Researcher: The target is a nucleotidyltransferase domain-containing protein from an unclassified Marinobacterium.

Target sequence: MPELSIESLSLSEAELNTVKKILAAEVPNISVLAFGSRVKGNPRKYSDLDLALLTHTPLSLSETARLKDAFDSSNLVWPVDITDWATTSERFRAIINENFVRIQ

Starting nanobody, numbered sequentially rather than by an antibody scheme: EVQVVESGGGLVQPGGSLRLSCAASGFSLASSKALLGWYRQAPGNQHERVAIIKPDGRYQYPDSVKGRFTISRDNAKNTGYLQMNSLKSEDTAVYYCAAPDEDMSDDFYWGQGTQVTVSS

In silico complex, binder last:
């Protein structure tokens, strides 16, 4: 699997630290990959940050709501899209695995 | 004692409309920091947030429902609403409302959900 270095992720250091803090607080035991345009190097200014949470069972409603609320309450100016690995198709998993950066 | 109850779901044809209600009891929706959200889950899918009243009072919707769904709140009735217009088959799901826990726990109250089925 072609894992890219953290320097490949199109986020400022401050933005990355905000994302890491939220993930560590809300889903500390779940591995997280970034993928999509911010990894491939072609983001628009306000492009979503795409995160895949490597769940074994789907996130609960409580976990989903807390995570969405934490990102909405942050100073990030772009949306964070959450992909729940446990409900993700094999085809989409393969697309994610083509180019990703591990954040957690 | 503290609960929310979702209602208003049902079977509707594509292009139809439904209005969901979220009746709160044991706490006040007006006293929360303006977090009232609607989530949905179809079988085999993750939970998706489809509407929220943000802490600053503004509304937010994902692109999948923007322009079709409207969240609102009636503080006198302690009730939240989701107006769903131009319904599509992909809107079929169980819908849940979520309100913040009044305690400092960073958790939410949920109901049992209300089923929305969009089928001809």
């Amino acid at each position: 699997m072609p894992e890219l270095s953290i320097e490949s992720l199109s986020l400022s250091e401050a933005e990355l630290n905000t994302v890491k803090k939220i993930l560590a607080a809300e889903v500390p035991n779940i591995s997280v990959l970034a993928f999509g345009s911010r990894v491939k190097g072609n983001p628009r200014k306000y492009s979503d940050l795409d995160l895949a949470l490597l769940t074994h069972t789907p996130l609960s409603l409580s976990e989903t709501a807390r995570l969405k609320d934490a990102f909405d309450s942050s100073n990030l100016v772009w949306p964070v899209d959450i992909t729940d690995w446990a409900t993700t198709s094999e085809r989409f998993r393969a697309i994610i695995n083509e180019n990703f950066v591990r954040i957690q | 004692e503290v609960q929310v109850v979702e209602s208003g779901g049902g079977l509707v044809q594509p292009g139809g409309s439904l209005r969901l209600s979220c009746a709160a009891s044991g706490f006040s929706l007006a006293s929360s920091k303006a977090l009232l959200g609607w989530y949905r889950q179809a079988p085999g899918n993750q939970h998706e947030r489809v509407a929220i009243i943000k802490p600053d009072g503004r509304y937010q919707y994902p692109d999948s429902v923007k322009g079709r769904f409207t969240i609102s709140r009636d503080n006198a009735k302690n009730t939240g609403y989701l107006q769903m217009n131009s319904l599509k088959s992909e809107d079929t799901a169980v819908y849940y409302c979520a309100a913040p826990d009044e305690d400092m726990s960073d958790d939410f109250y949920w109901g049992q959900g209300t089923q929305v089925t969009v089928s001809s």

Modeller: Every structure and binding outcome here is predicted, and none is measured.

Researcher: What does L35I, in the binder's CDR1, do?

Modeller: Computed binding stays about level. Leucine only grazes the target's D69, and so does isoleucine, so moving the branch point of this hydrophobic side chain seems to matter little. The starting design remains the template, the best design so far, on which each mutant is built.

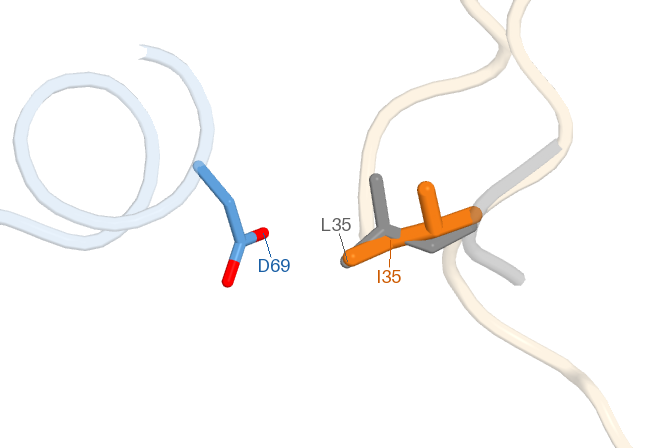
Binder mutation L35I beside target D69, with the old side chain gray, the new one orange and the target blue. In every panel, a dashed line is a polar contact in that particular model; a bond that most other predictions lack is treated as absent in the text.

Researcher: How about Y59N in CDR2 together with F108Y in CDR3?

Modeller: The pair is expected to leave affinity much the same, so neither is kept. Position 59 has no lasting contact with the target either way. Y108 lies against the target's helical residues A65, R66 and D69, as phenylalanine does, and adds a hydrogen bond to D69. The binder's R49 also gains a salt bridge to D69, but these extra polar contacts bring no evident net benefit.

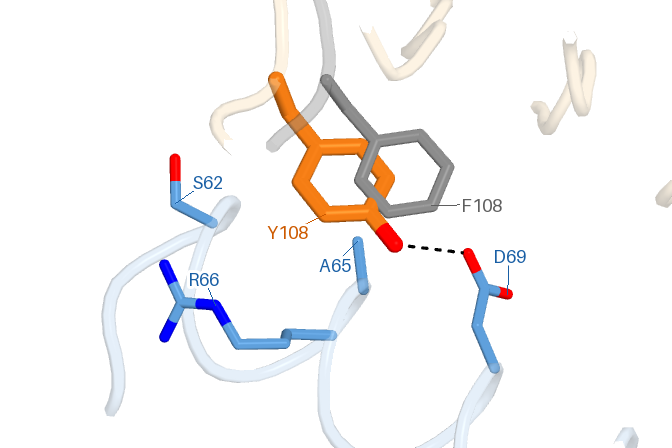
F108Y with target residues S62, A65, R66 and D69.

Researcher: And P100K, in CDR3?

Modeller: Computed binding goes up. Proline makes no consistent contact, whereas lysine forms a salt bridge with the target's D69. A long, positive side chain reaching that carboxylate probably explains the gain, which comes even though the binder's F108 loses its packing on target R66 and the binder's acidic E102 now sits near D69. K100 joins the template.

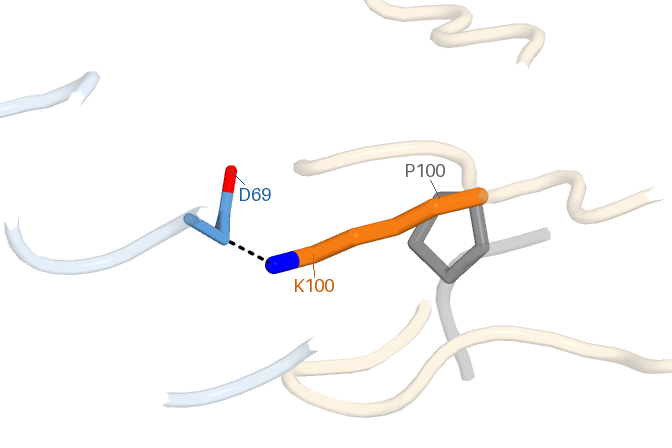
P100K with target residue D69.

Researcher: What happens with K54R, in CDR2?

Modeller: It is expected to reduce affinity. The template's lysine rests against the target's D72. Arginine keeps that packing, forms salt bridges with D69 and D72, and hydrogen-bonds to the target's S73. These richer contacts don't explain the decline, and K54 stays.

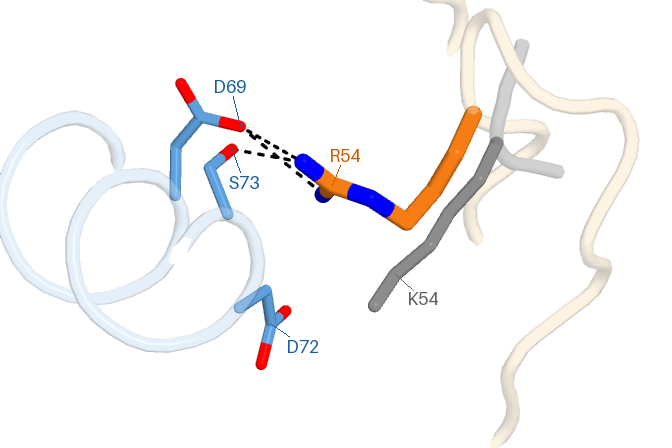
K54R with target residues D69, D72 and S73.

Researcher: What about changing two CDR3 neighbours, with D107Q and F108L?

Modeller: Computed binding goes down sharply. In the template, D107 pairs with the target's positive R66, and F108 lies on the target's A65 and D69. The mutant cannot be placed reliably, so its contacts are unknown. Losing the charge, the aromatic ring or both could be responsible, and neither mutation is kept.

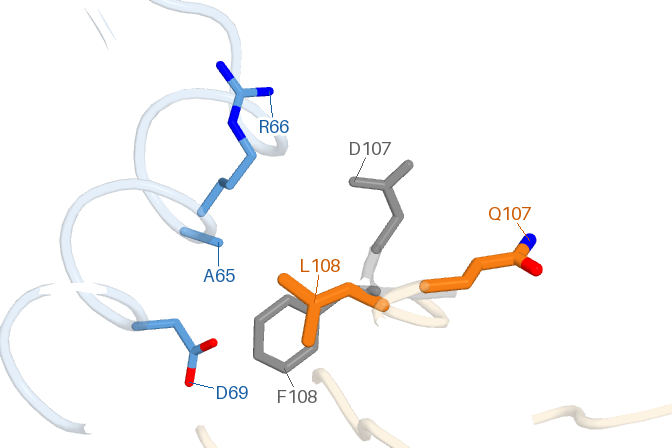
D107Q and F108L with target residues A65, R66 and D69.

Researcher: How does K54T with Q60Y, both in CDR2, fare?

Modeller: This mutant is expected to reduce affinity greatly, and the template stands. Beforehand, K54 packs against the target's D72 and Q60 just brushes it; afterwards there is no trustworthy binding arrangement to inspect. Short, neutral threonine may suit this acidic spot poorly, but its effect can't be separated from that of the bulky tyrosine.

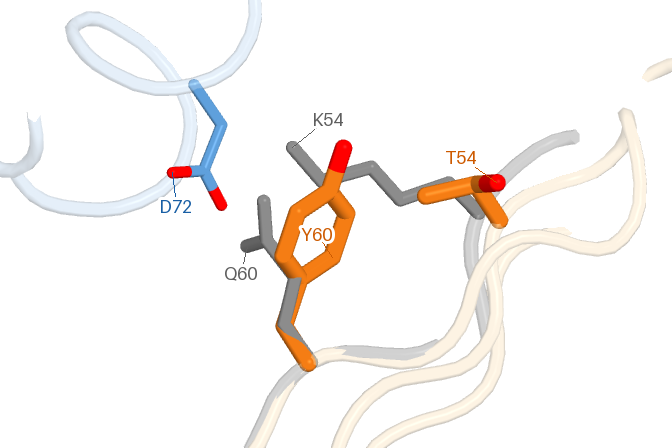
K54T and Q60Y, laid onto the earlier design's pose, with target residue D72.

Researcher: And A30S in CDR1 with E102P in CDR3?

Modeller: Together they are expected to enhance affinity. Neither alanine nor serine at 30 engages the target steadily. E102 holds a negative charge near the target's D69, and proline removes it without making a contact of its own. Relief of that repulsion is the likeliest reason, though no mutant isolates it. Both mutations enter the template.

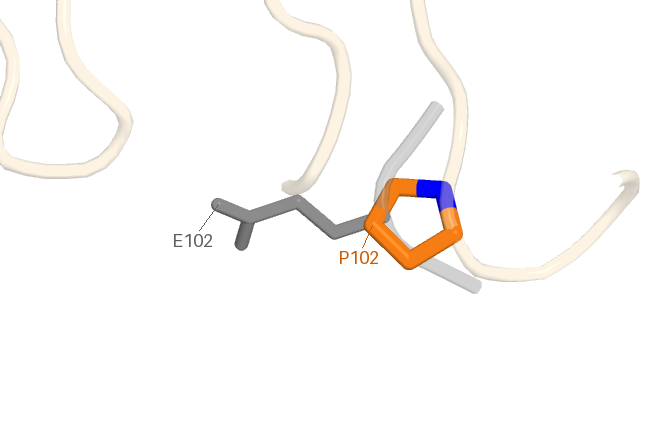
E102P, with no target residue near enough to draw.

Researcher: What comes of D106K and D107L, in CDR3?

Modeller: Computed binding goes down, so both aspartates stay. D106 has no regular partner, while K106 skims the target's R66, itself positive. L107 cannot keep the salt bridge from D107 to R66. In the binder's framework, Y39 gains packing on target T64, but Q46 loses target T83, and W110 loses both its hydrogen bond to target S62 and its packing on A65. Stripping negative charge from beside R66 plausibly contributes.

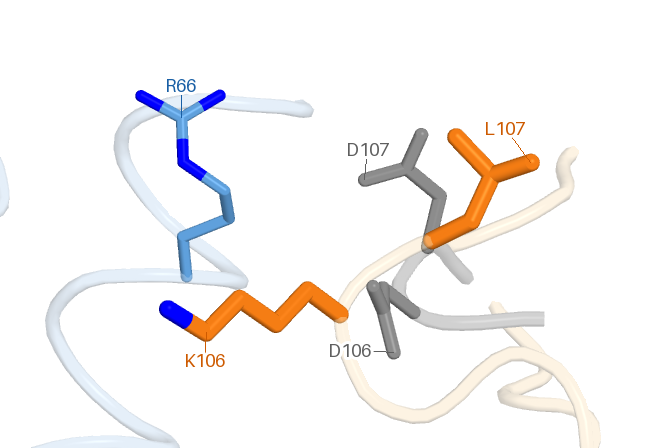
D106K and D107L with target residue R66.

Researcher: What does Q60N do in CDR2?

Modeller: Expected affinity is essentially unchanged. The shorter amide gives up glutamine's faint touch on the target's D72, and the binder's Q46 stops packing on target T83. Neither contact appears to count for much here. The template keeps Q60.

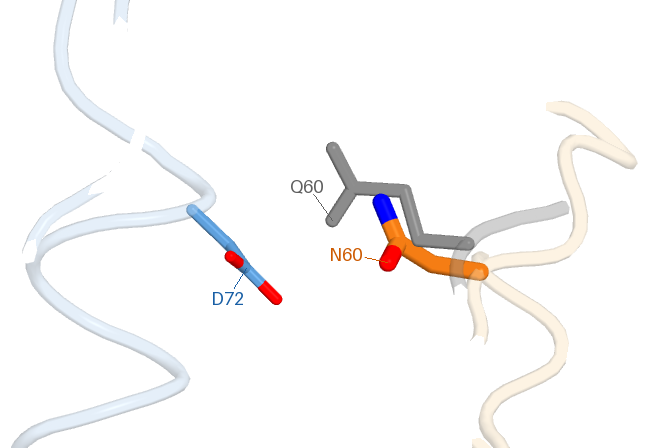
Q60N with target residue D72.

Researcher: And D107W alone, in CDR3?

Modeller: That mutation is expected to reduce affinity. The salt bridge to the target's R66 disappears, and tryptophan, for all its size, finds no stable contact in exchange. The binder's H47 also loses a hydrogen bond to the backbone of target L59. This suggests the aspartate is useful, in line with both double mutants that replace it, and D107 is retained.

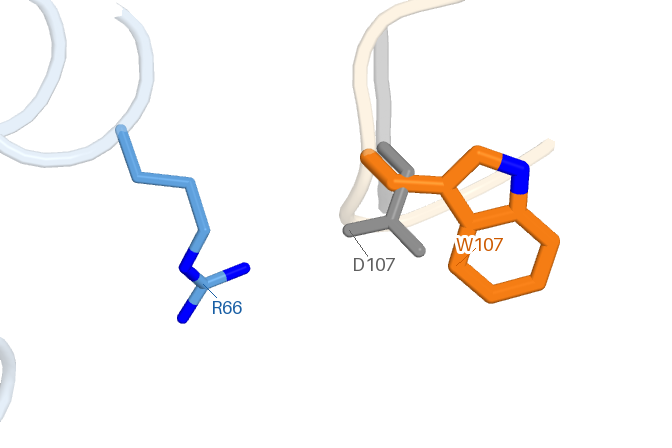
D107W with target residue R66.

Researcher: How about Q60L in CDR2 with D103S in CDR3?

Modeller: Computed binding goes up, and this mutant becomes the template. The mutated residues show little change: leucine grazes the target's D72 as glutamine does, and position 103 has no persistent contact either way. Elsewhere, the binder's K54 gains salt bridges to target D69 and D72, and its R58 hydrogen-bonds to the D72 backbone, while its Q46 loses packing on target T83. The benefit may be indirect, from a better-seated CDR2 or less negative charge facing an acidic helix, but neither mutation can take sole credit.

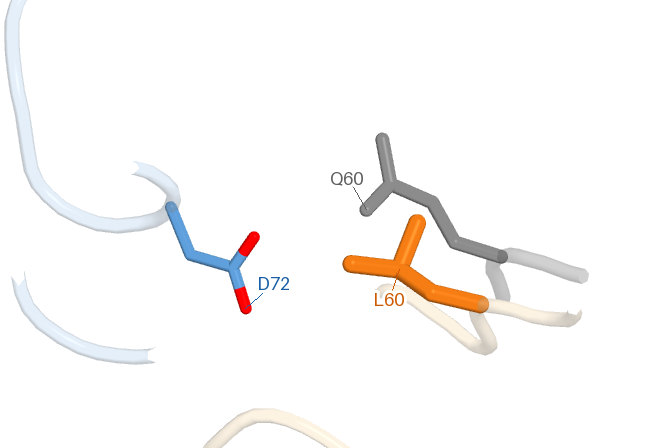
Q60L with target residue D72.

Researcher: What is the result of L35R, in CDR1?

Modeller: Computed binding goes down steeply. Where leucine hardly reaches the target's D69, arginine packs on it, forms a salt bridge with it and hydrogen-bonds to target S73. The binder's H47 also gains a bond to the backbone of target L61. However, the binder's K54 loses its salt bridges to D69 and D72, and its R58 lets go of the D72 backbone. Arginine seems to compete for a patch that CDR2 already serves better, so L35 stays.

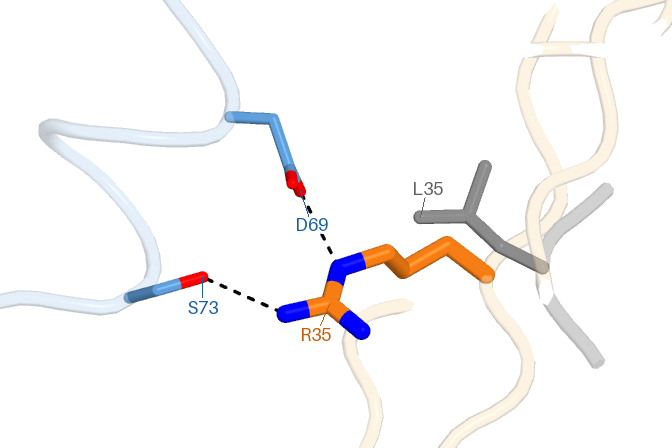
L35R with target residues D69 and S73.

Researcher: And K54Y in CDR2 combined with K100R in CDR3?

Modeller: The combination is expected to reduce affinity by a wide margin. Y54 still packs on the target's D72, but offers hydrogen bonds to D69 and D72 in place of lysine's salt bridges. R100 preserves the bridge to D69. The binder's L60 gains packing on D72, and its Q46 loses a backbone hydrogen bond to target T87. The missing charge at 54 is a likely cause, although R100 may share the blame. Both lysines remain.

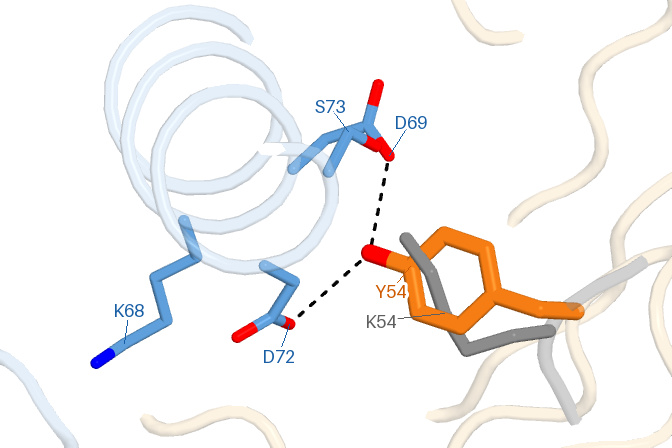
K54Y with target residues K68, D69, D72 and S73.

Researcher: What does K54G do by itself?

Modeller: Computed binding goes far down, and the template is unchanged. Glycine removes the whole side chain that bridges the target's D69 and D72, and the prediction settles on no dependable placement. This single mutation supports an important role for the lysine, though glycine may also loosen CDR2.

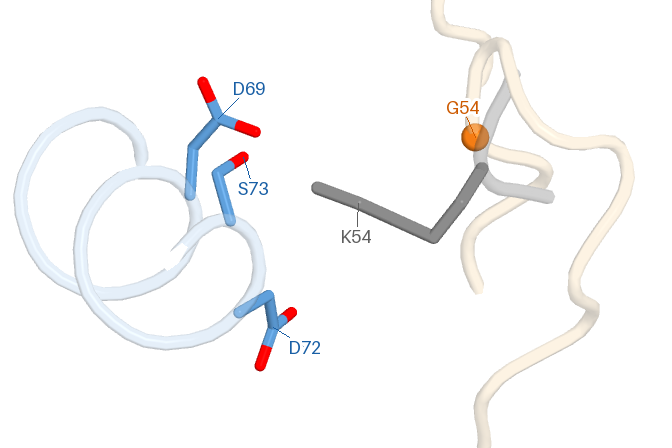
K54G with target residues D69, D72 and S73.

Researcher: How do R58Y and L60N fare, both in CDR2?

Modeller: They are expected to reduce affinity and are not carried forward. Tyrosine leans on the target's D72 instead of hydrogen-bonding to its backbone as arginine does, and asparagine loses leucine's light touch there. The binder's K54 also loses its packing and salt bridge with D72. The loop's hold on that aspartate appears to weaken, through either mutation or both.

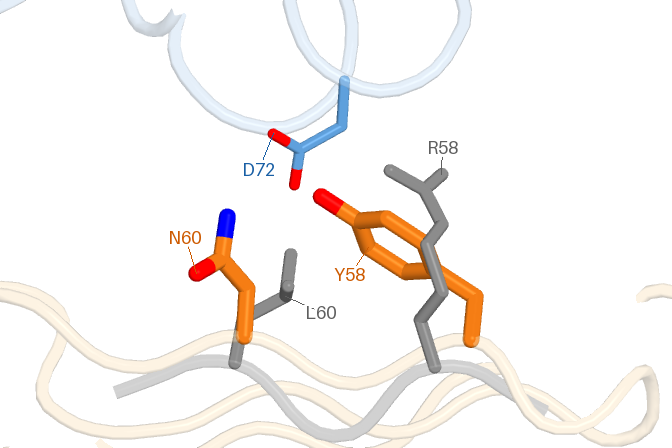
R58Y and L60N with target residue D72.

Researcher: And K54H with L60E, in the same loop?

Modeller: With these, computed binding goes down. Histidine, shorter than lysine and mostly neutral, still packs on the target's D72 but bridges neither it nor D69. Glutamate puts a negative charge near D72, which leucine merely brushes, and the binder's R58 loses its bond to that residue's backbone. Lost attraction and added repulsion may both contribute. Neither mutation is adopted.

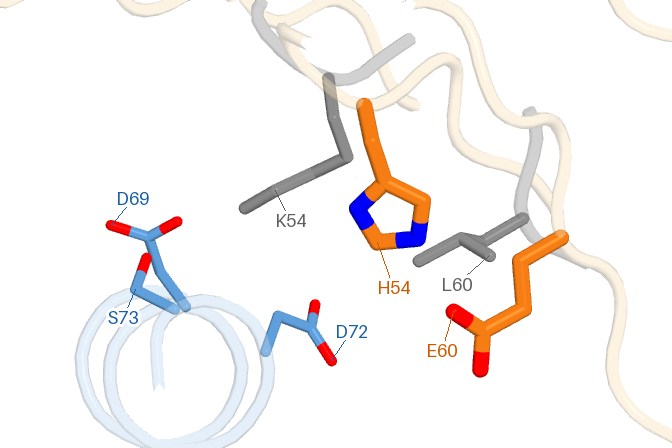
K54H and L60E with target residues D69, D72 and S73.

Researcher: Which design is best overall?

Modeller: The template carrying A30S, Q60L, P100K, E102P and D103S. Its computed binding is far above that of the starting design, and its interface is predicted with moderate confidence.

Final sequence: EVQVVESGGGLVQPGGSLRLSCAASGFSLSSSKALLGWYRQAPGNQHERVAIIKPDGRYLYPDSVKGRFTISRDNAKNTGYLQMNSLKSEDTAVYYCAAKDPSMSDDFYWGQGTQVTVSS

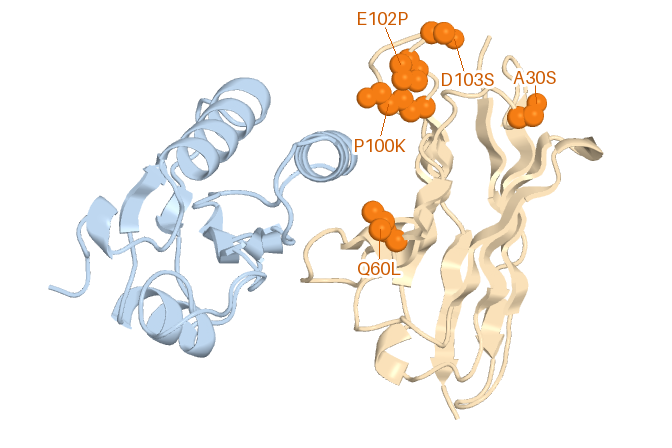
The whole final complex, with the target pale blue, the binder pale orange and side chains that differ from the start as orange spheres.

Researcher: What does this target want from a binder?

Modeller: The predictions favor well-placed positive charge facing the target's helical D69 and D72. On the binder, that means lysine at 54 bridging both, lysine at 100 pairing with D69, R49 pairing with D72, and R58 bonding to the D72 backbone.

Beside these, the binder's aromatic Y39, Y96, F108 and W110 together cover the target's L61, S62, A65, R66 and D69. The binder's Q46 hydrogen-bonds to the target's strand backbone at I82 and D84, and its H47 to the loop backbone at L59. Apart from F108, these are unmutated framework residues, so their value is inferred from contacts alone. Aspartate at binder position 107 is also favored, although its salt bridge to target R66 does not appear in the final interface.

The predictions argue against acidic side chains close to D69 or D72, against replacing K54, even with arginine, and against an arginine at 35 that disturbs the existing pairs. A new salt bridge is best judged alongside the contacts it displaces.